Substitutions in a nanobody directed at translation initiation factor IF-3

Target, IF-3 from the Parcubacteria group: MNPKTKINHQIRAKELRVLTDTGENYGVLSLSEALAKAQELGLDLIEISPNAEPPVAKIMDYGKFQYQQSKKLKEAKSRAHVTETKSLQVKIGTSEHDLELKAKNASKWLKEGHRVKINLFLVGRSKYAEMDFKKERLGRVLTLISEEYKIAGEPVKSPKGLTIILERAAKK

Starting nanobody (VHH): DVQLVESGGGLVQPGGSLRLSCAASESFFRGRVMAWYRQGPGEQRELVAVILPSGFTLYADSVKGRFTISRDNAKNMVYLLMSNLRPEDTAVYYCNRNVNSPWGQGTQVTVSS

This is the structural model for those sequences.
């Protein structure tokens, strides 16, 4: 999305082809006529095609326009490589070897610029002892991760345990 | 350039208490998960306790209920209060943010009658 999208009095074109969000076409209007029409409707005049002859503007709520463009941009980025949140699971019974493997994967994902969500799950027969075990297994994997990171989300209770979110730390 | 210094170790009798301190540079400490580790004679270094920037704490089973980790974010300090010490707690204790960061000299704790 172009962050320099011009609206209302920011528009410099003398004439605009004016459309509504619902597809009504008001034809070619002067800038003053287009602004007056948008004001009449309690909406914004948004220059959506500045390179057209004449430029095209749409009358709609600017907040709605921004939301739609943000959503459209997210969809376009999903076709390309983008930052994701990768998940990994840690259970009380996870062996040291498996913890090392999971930490290695977390390190790789952080290096690639992804966020890492660590879910600590309870599998056990004692609810009180398992809270302390949850913390120990989580602490272990946090110290095994070789890539530098910072905490993006503090530990929170989840339906089956405890969740923490990591992100890549800025390198100096 | 010194990133951290451990202190507060010593000789103590079984059942005794000791408080370890870790002074870190701001750049090493700020916003990081911090931990205490220990290494006994002929053993591998092992995790003892972890503390998040928020103060959230995590403990190894062997020290749960006896040790308390804490931090002072304003002073870039981490502490380990050790109570009810046992001969098995004899080790060099290290403070660090993760296993791949530079290690300090450590501080020796000896529990013996």
């Amino acid at each position: 999305m172009n962050p320099k999208t011009k609206i209302n009095h920011q528009i410099r074109a003398k004439e605009l082809r004016v459309l509504t969000d619902t597809g009504e076409n008001y034809g070619v209007l002067s800038l003053s006529e287009a602004l007056a029409k948008a004001q009449e409707l309690g909406l914004d005049l948004i220059e959506i095609s500045p390179n057209a002859e004449p430029p095209v503007a749409k009358i709609m709520d600017y907040g709605k326009f921004q939301y739609q463009q943000s959503k459209k941009l997210k969809e376009a980025k999903s076709r390309a490589h983008v930052t994701e949140t990768k998940s990994l699971q840690v259970k009380i019974g996870t062996s040291e070897h498996d913890l090392e493997l999971k930490a290695k994967n977390a390190s790789k994902w952080l290096k690639e610029g992804h966020r890492v969500k660590i879910n600590l799950f309870l599998v056990g027969r004692s609810k009180y002892a398992e809270m302390d075990f949850k913390k120990e297994r989580l602490g272990r994997v946090l110290t095994l991760i070789s890539e530098e990171y910072k905490i993006a989300g503090e530990p929170v209770k989840s339906p089956k345990g405890l969740t923490i979110i990591l992100e890549r730390a800025a390198k100096k | 350039d010194v990133q951290l210094v451990e202190s507060g170790g010593g000789l103590v009798q079984p059942g005794g208490s000791l408080r370890l301190s870790c002074a870190a540079s701001e750049s090493f400490f700020r916003g990081r998960v911090m931990a205490w580790y220990r290494q006994g004679p002929g053993e591998q270094r092992e995790l003892v306790a972890v503390i998040l920037p928020s103060g959230f704490t995590l403990y190894a089973d062997s020290v749960k209920g006896r040790f308390t980790i804490s931090r002072d974010n304003a002073k870039n300090m981490v502490y380990l209060l050790m109570s009810n010490l046992r001969p098995e707690d004899t080790a060099v204790y290290y403070c660090n943010r993760n296993v791949n960061s530079p290690w300090g000299q450590g501080t020796q704790v000896t529990v013996s009658s």

The site comprises a target helix, D132 to L144, and the loops and strands that follow it. In the starting model, binder L47, V50 and L58 lie against target L138, G139, R140 and T143 on the helix. At the beginning of that helix, binder D61 meets target F133 and binder K64 forms a salt bridge with target D132. Beyond it, binder V33 rests on target Y149 and binder F56 on target P155. Numbering runs sequentially along each chain and follows no antibody scheme. All structures and outcomes described here are predicted rather than measured.

1. N98K, in CDR3 of the binder, is computed to be favorable and is carried forward. The asparagine only grazes target T143, whereas the longer, positively charged lysine lies along T143, S146 and E148 and forms a salt bridge with E148. Binder N100 gains a hydrogen bond to the target S146 backbone, while binder L58 loses contact with target L138. The new charge pair is the likely source of the gain.

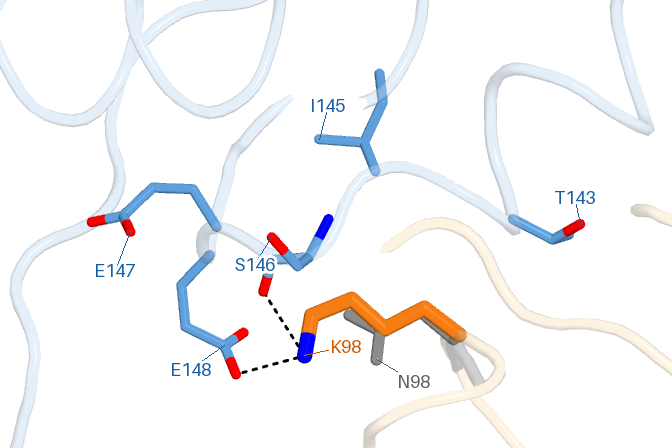
N98K with target T143, I145, S146, E147 and E148; in the close-ups the old side chain is gray, the new one orange and target residues blue. Dashes in these pictures mark polar contacts in a single prediction; the discussion ignores those that don't recur across predictions.

2. With L58F, in CDR2, the modelled interface improves, and the substitution is kept alongside K98. Leucine at this stage contacts target K135, while phenylalanine extends across K135, L138, G139 and L142. Because G139 has no side chain, it probably leaves a shallow hollow where a flat, nonpolar ring can settle beside the leucines. The backbone of binder T57 also gains a hydrogen bond to target K135.

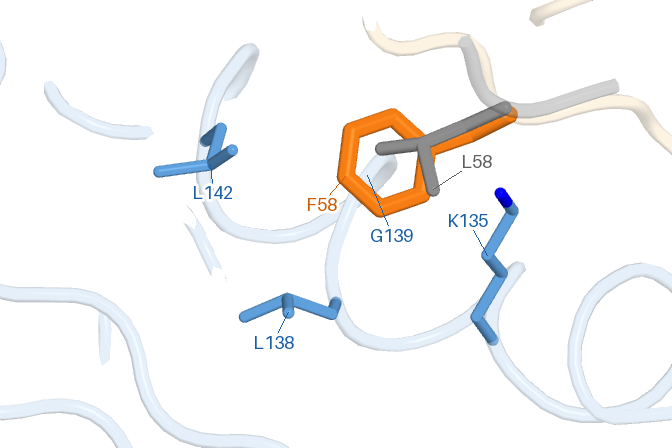
L58F with target K135, L138, G139 and L142.

3. F58Y is strongly disfavored by the calculation relative to the best design so far. The nanobody can no longer be placed reliably on the target, so there are no new contacts to examine. Tyrosine adds only a hydroxyl, which may lack room or a hydrogen-bonding partner near target L138 and L142.

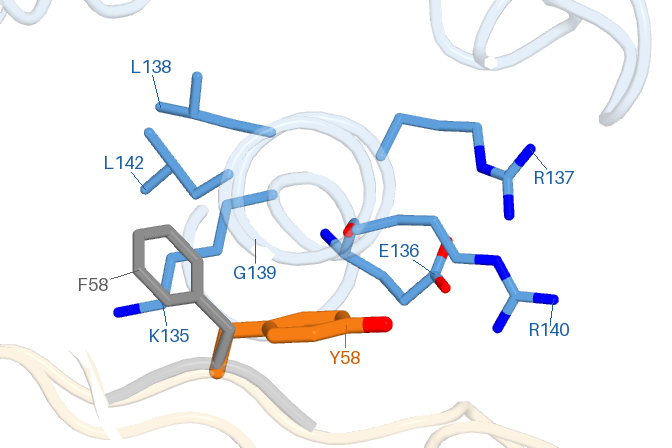
F58Y laid onto the earlier design's pose, with target K135, L138, G139 and L142.

4. S54T, F56N, F58P and N100R together are computed to be highly unfavorable. No dependable binding arrangement emerges. The set removes both the F58 ring from the helix and the F56 ring from target K135, P155 and L162, and it replaces the residues that hydrogen-bond to target E154 and S146. Proline may also distort the CDR2 backbone, but the individual effects cannot be separated.

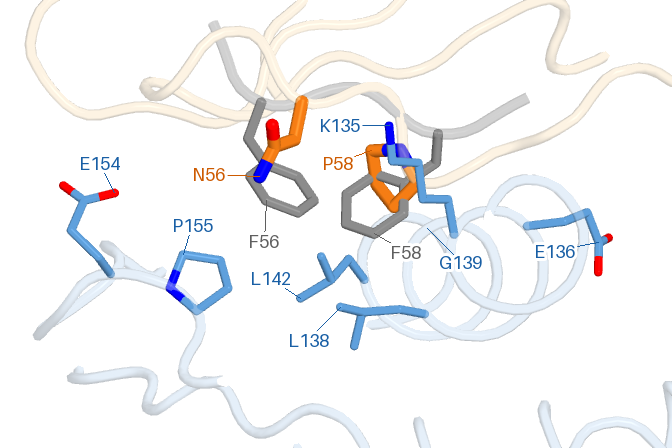
F58P and F56N with target K135, L138, G139, L142, E154 and P155.

5. With F58W, the modelled interface deteriorates sharply. The fit of phenylalanine against target K135, L138, G139 and L142 gives way to an uncertain placement of the whole binder. Tryptophan is also aromatic, but its fused rings are presumably too large for this patch.

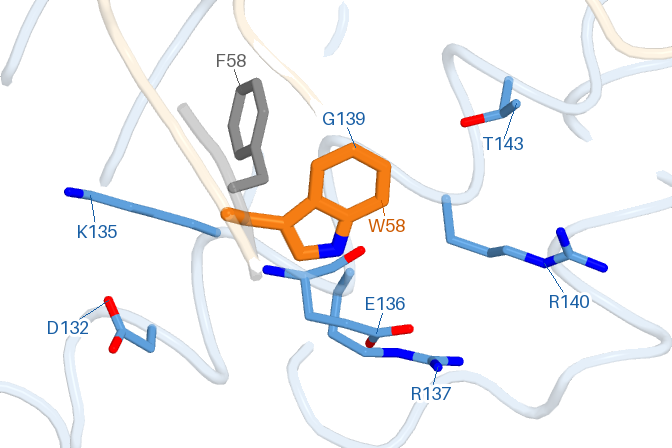
F58W with target D132, K135, E136, R137, G139, R140 and T143.

6. The calculation strongly disfavors K98E. Lysine supplies a salt bridge to target E148 and a hydrogen bond to the S146 backbone, whereas glutamate makes only glancing contact with E148 and nearby target residues. Reversing the charge brings two carboxylates close, so repulsion probably adds to the cost of the lost bonds.

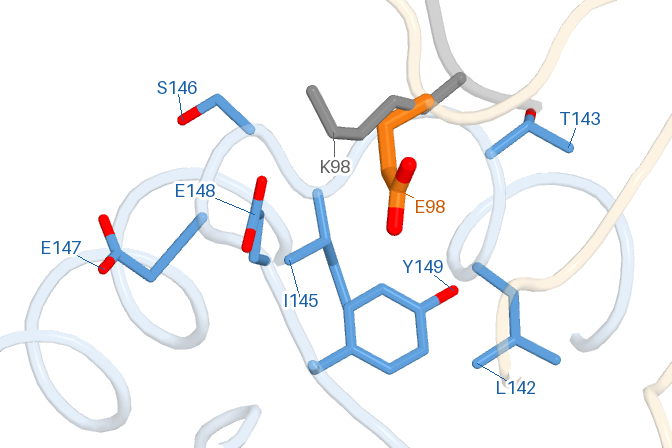
K98E with target L142, T143 and I145 to Y149.

7. The combination of R30Y, T57V, K98N and N100V is computed to be unfavorable. Restoring asparagine at 98 gives up the salt bridge with target E148. Binder V100 still touches target S146, but neither it nor N98 hydrogen-bonds to that backbone, and binder position 57 loses its bond to target K135. Position 30, in CDR1, has no persistent contact in either form. The lost polar interactions plausibly share the cost.

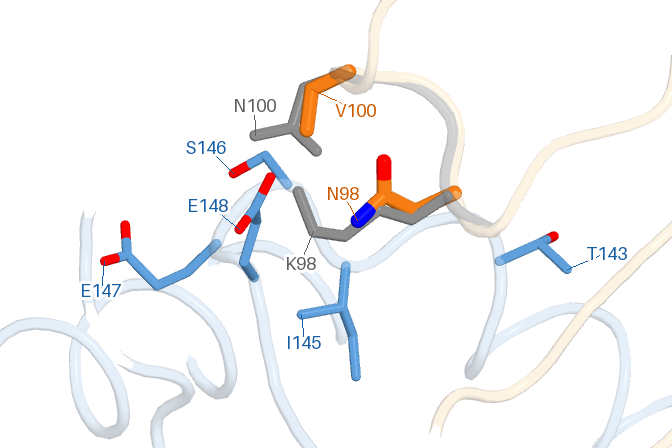
K98N and N100V, with the old binder laid onto the new pose, beside target T143 and I145 to E148.

8. P53M, in CDR2, is strongly disfavored by the calculation. Proline just brushes target I151, and methionine finds no lasting partner. Binder L52 gains contact with I151, while binder N100 loses its hydrogen bond to target S146. These small shifts do not explain so large a penalty; proline may help hold the loop in shape.

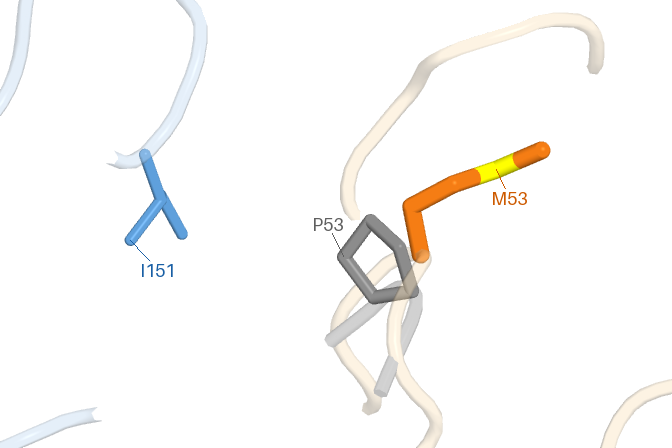
P53M with target I151.

9. V50Y, also in CDR2, makes the modelled interface deteriorate markedly. Valine sits against target G139 and T143. Tyrosine keeps G139 and hydrogen-bonds to the K135 backbone, and binder G31 and R32 gain hydrogen bonds to target I151 and Y149. However, binder L47 loses target R140 and T143, and binder F58 loses target L138. The bulky ring appears to disturb close packing on the helix, at a cost the added bonds do not repay.

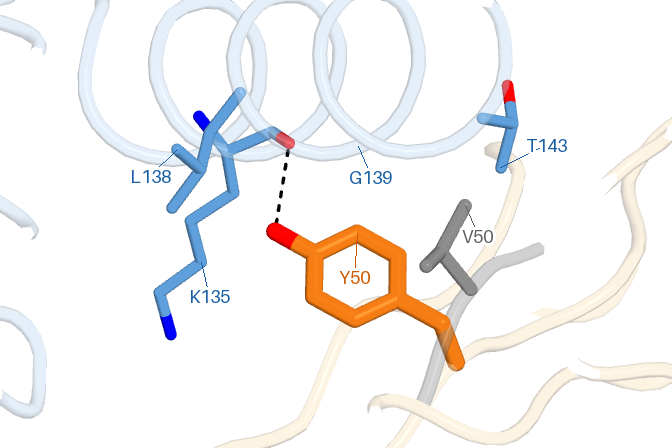
V50Y with target K135, L138, G139 and T143.

10. R32Y, S54R, F56Y and N100S together are favored by the calculation, and all four join F58 and K98 in the best design so far. Binder Y56 keeps a ring against target K135 and P155, giving up L162 but adding a hydrogen bond to K135. Binder R54 rests on target E154 without the hydrogen bond that serine makes, and binder Y32 contacts target E148 in place of a salt bridge. Binder S100 and K98 no longer hydrogen-bond to target S146, while binder V99 gains contact with target T143. The net gain cannot be assigned to any one substitution.

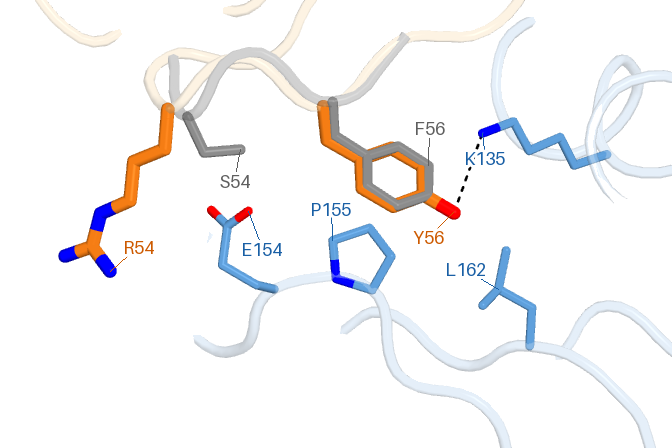
F56Y and S54R with target K135, E154, P155 and L162.

11. F58G is computed to be very unfavorable. Glycine only skims target K135 and E136, and the ring's packing on L138, G139 and L142 is gone. Binder L52 picks up L142, but binder V33, L47 and Y56 lose interactions with target Y149, T143 and K135, respectively. This suggests that the ring also helps seat the surrounding interface.

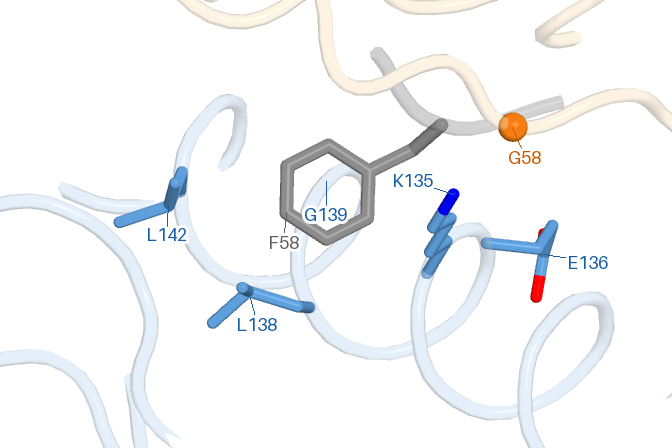
F58G with target K135, E136, L138, G139 and L142.

12. With A35H, R54K, R97N and K98Q, the modelled interface deteriorates severely, and the binder has no well-defined position. Binder R97 and K98 both form salt bridges with target E148, which neutral amides cannot reproduce. Histidine also adds bulk where alanine lightly touches target T143, while lysine at 54 preserves the charge near target E154. Lost charge pairing and crowding are both plausible causes, and this round does not distinguish them.

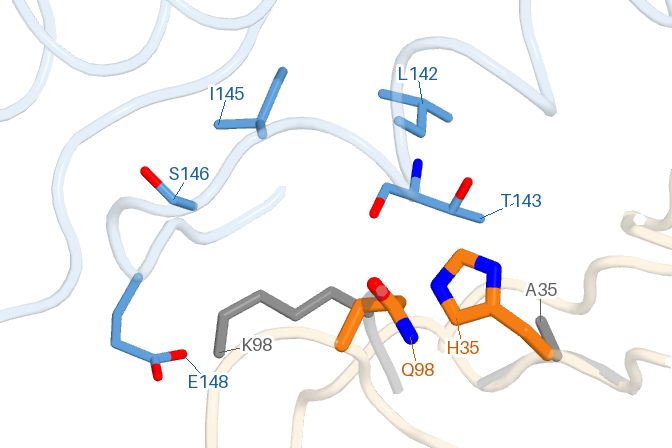
K98Q and A35H laid onto the earlier design's pose, with target L142, T143, I145, S146 and E148.

13. Y56N is disfavored by the calculation. Asparagine stays against target P155 and hydrogen-bonds to E154, but loses both the packing and the hydrogen bond with K135. Binder Y32 gains contacts with target Y149, K150 and A169, whereas binder F58 loses target L142 and binder V99 loses target L144. An aromatic ring seems better able to span the gap between K135 and P155.

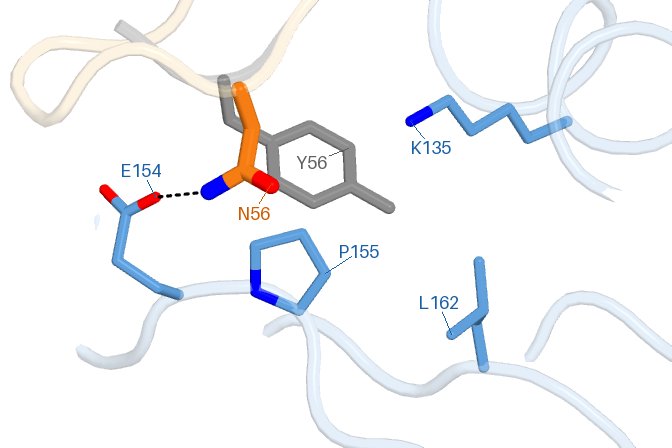
Y56N with target K135, E154, P155 and L162.

14. F58W, now made on the design from round 10, is computed to be strongly unfavorable. As in round 5, the complex becomes too uncertain for contacts to be assigned. The intervening changes at binder positions 54 and 56 do not rescue tryptophan, consistent with a size limit set by the target helix.

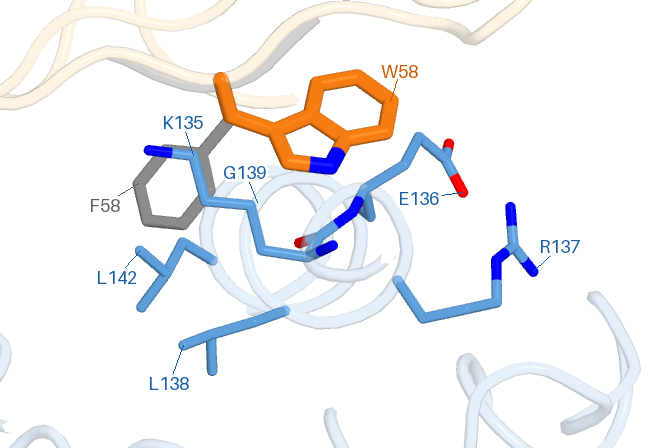
F58W laid onto the earlier design's pose, with target K135 to G139 and L142.

15. The calculation heavily disfavors the set R54P, F58N, Y59F and S100A, yielding no trustworthy model of the complex. Binder Y59 and S100 have only marginal contacts beforehand, with target E136 and S146. Likelier causes are the small polar asparagine facing target L138 and L142, or the proline that replaces arginine beside target E154, although neither is tested alone.

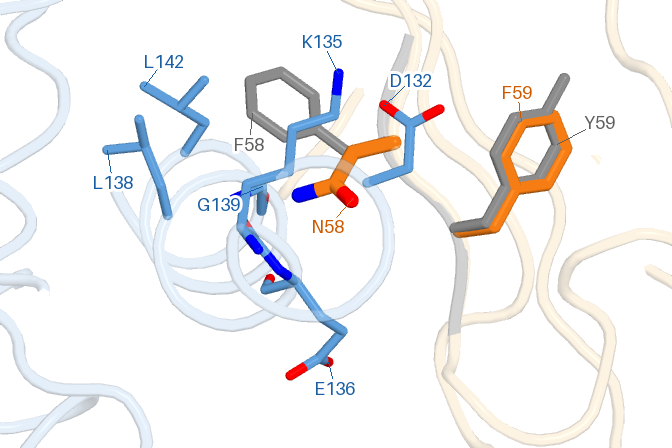
F58N and Y59F laid onto the earlier design's pose, with target D132, K135, E136, L138, G139 and L142.

16. With T57Q, F58N, K98N and S100A, the modelled interface deteriorates greatly, leaving the binder's placement unresolved. The set removes both the ring on the target helix and the lysine paired with target E148. Binder T57 bonds to target K135 through its backbone and binder S100 scarcely reaches target S146, so those side chains may matter less, though the effects are not isolated.

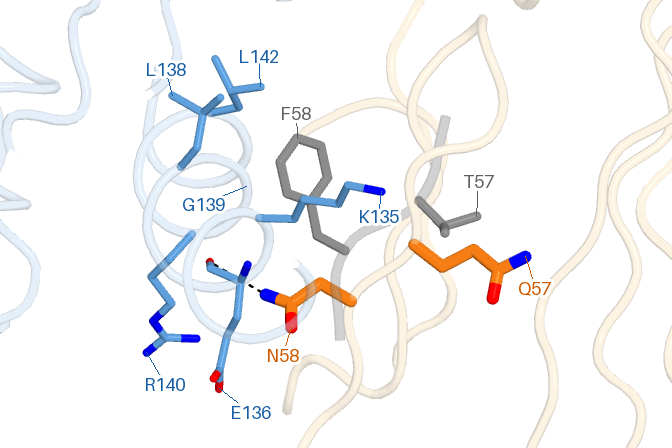
F58N and T57Q with target K135, E136, L138, G139, R140 and L142.

The best design overall is that of round 10, carrying R32Y, S54R, F56Y, L58F, N98K and N100S. It is computed to be far more favorable than the starting nanobody, and its interface is predicted with moderate confidence.

Final nanobody: DVQLVESGGGLVQPGGSLRLSCAASESFFRGYVMAWYRQGPGEQRELVAVILPRGYTFYADSVKGRFTISRDNAKNMVYLLMSNLRPEDTAVYYCNRKVSSPWGQGTQVTVSS

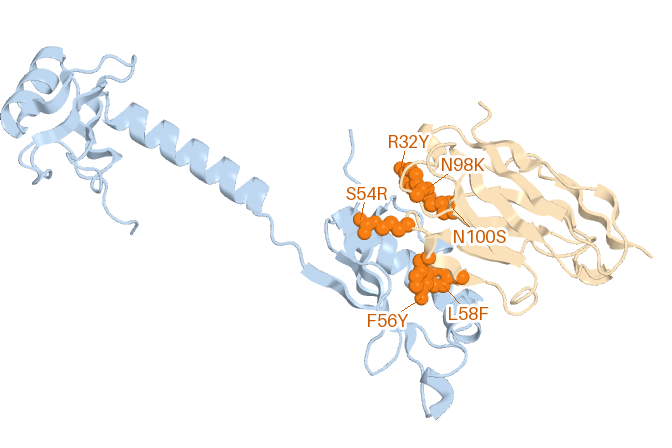
The whole final complex, with the target pale blue, the binder pale orange and the side chains that differ from the start as orange spheres.

Against this target, the predictions favor close nonpolar packing on the helix and positive charge beside E148. Binder position 58 does best with phenylalanine, which covers target K135, L138, G139 and L142; leucine serves less well. Binder L47 and V50 continue the packing over target G139, R140 and T143. In CDR3, lysine at 98 is favored and joins R97 in pairing with target E148, while binder V99 forms a backbone hydrogen bond with target T143. Binder position 56 suits an aromatic ring between target K135 and P155, although tyrosine is compared with phenylalanine only within a group of substitutions.

The predictions argue against tyrosine, tryptophan or glycine at binder position 58, a bulky ring at 50, an acid at 98, asparagine at 56, and exchanging P53 for methionine despite its slight contact. In these models, new hydrogen bonds do not make up for lost packing on the target helix.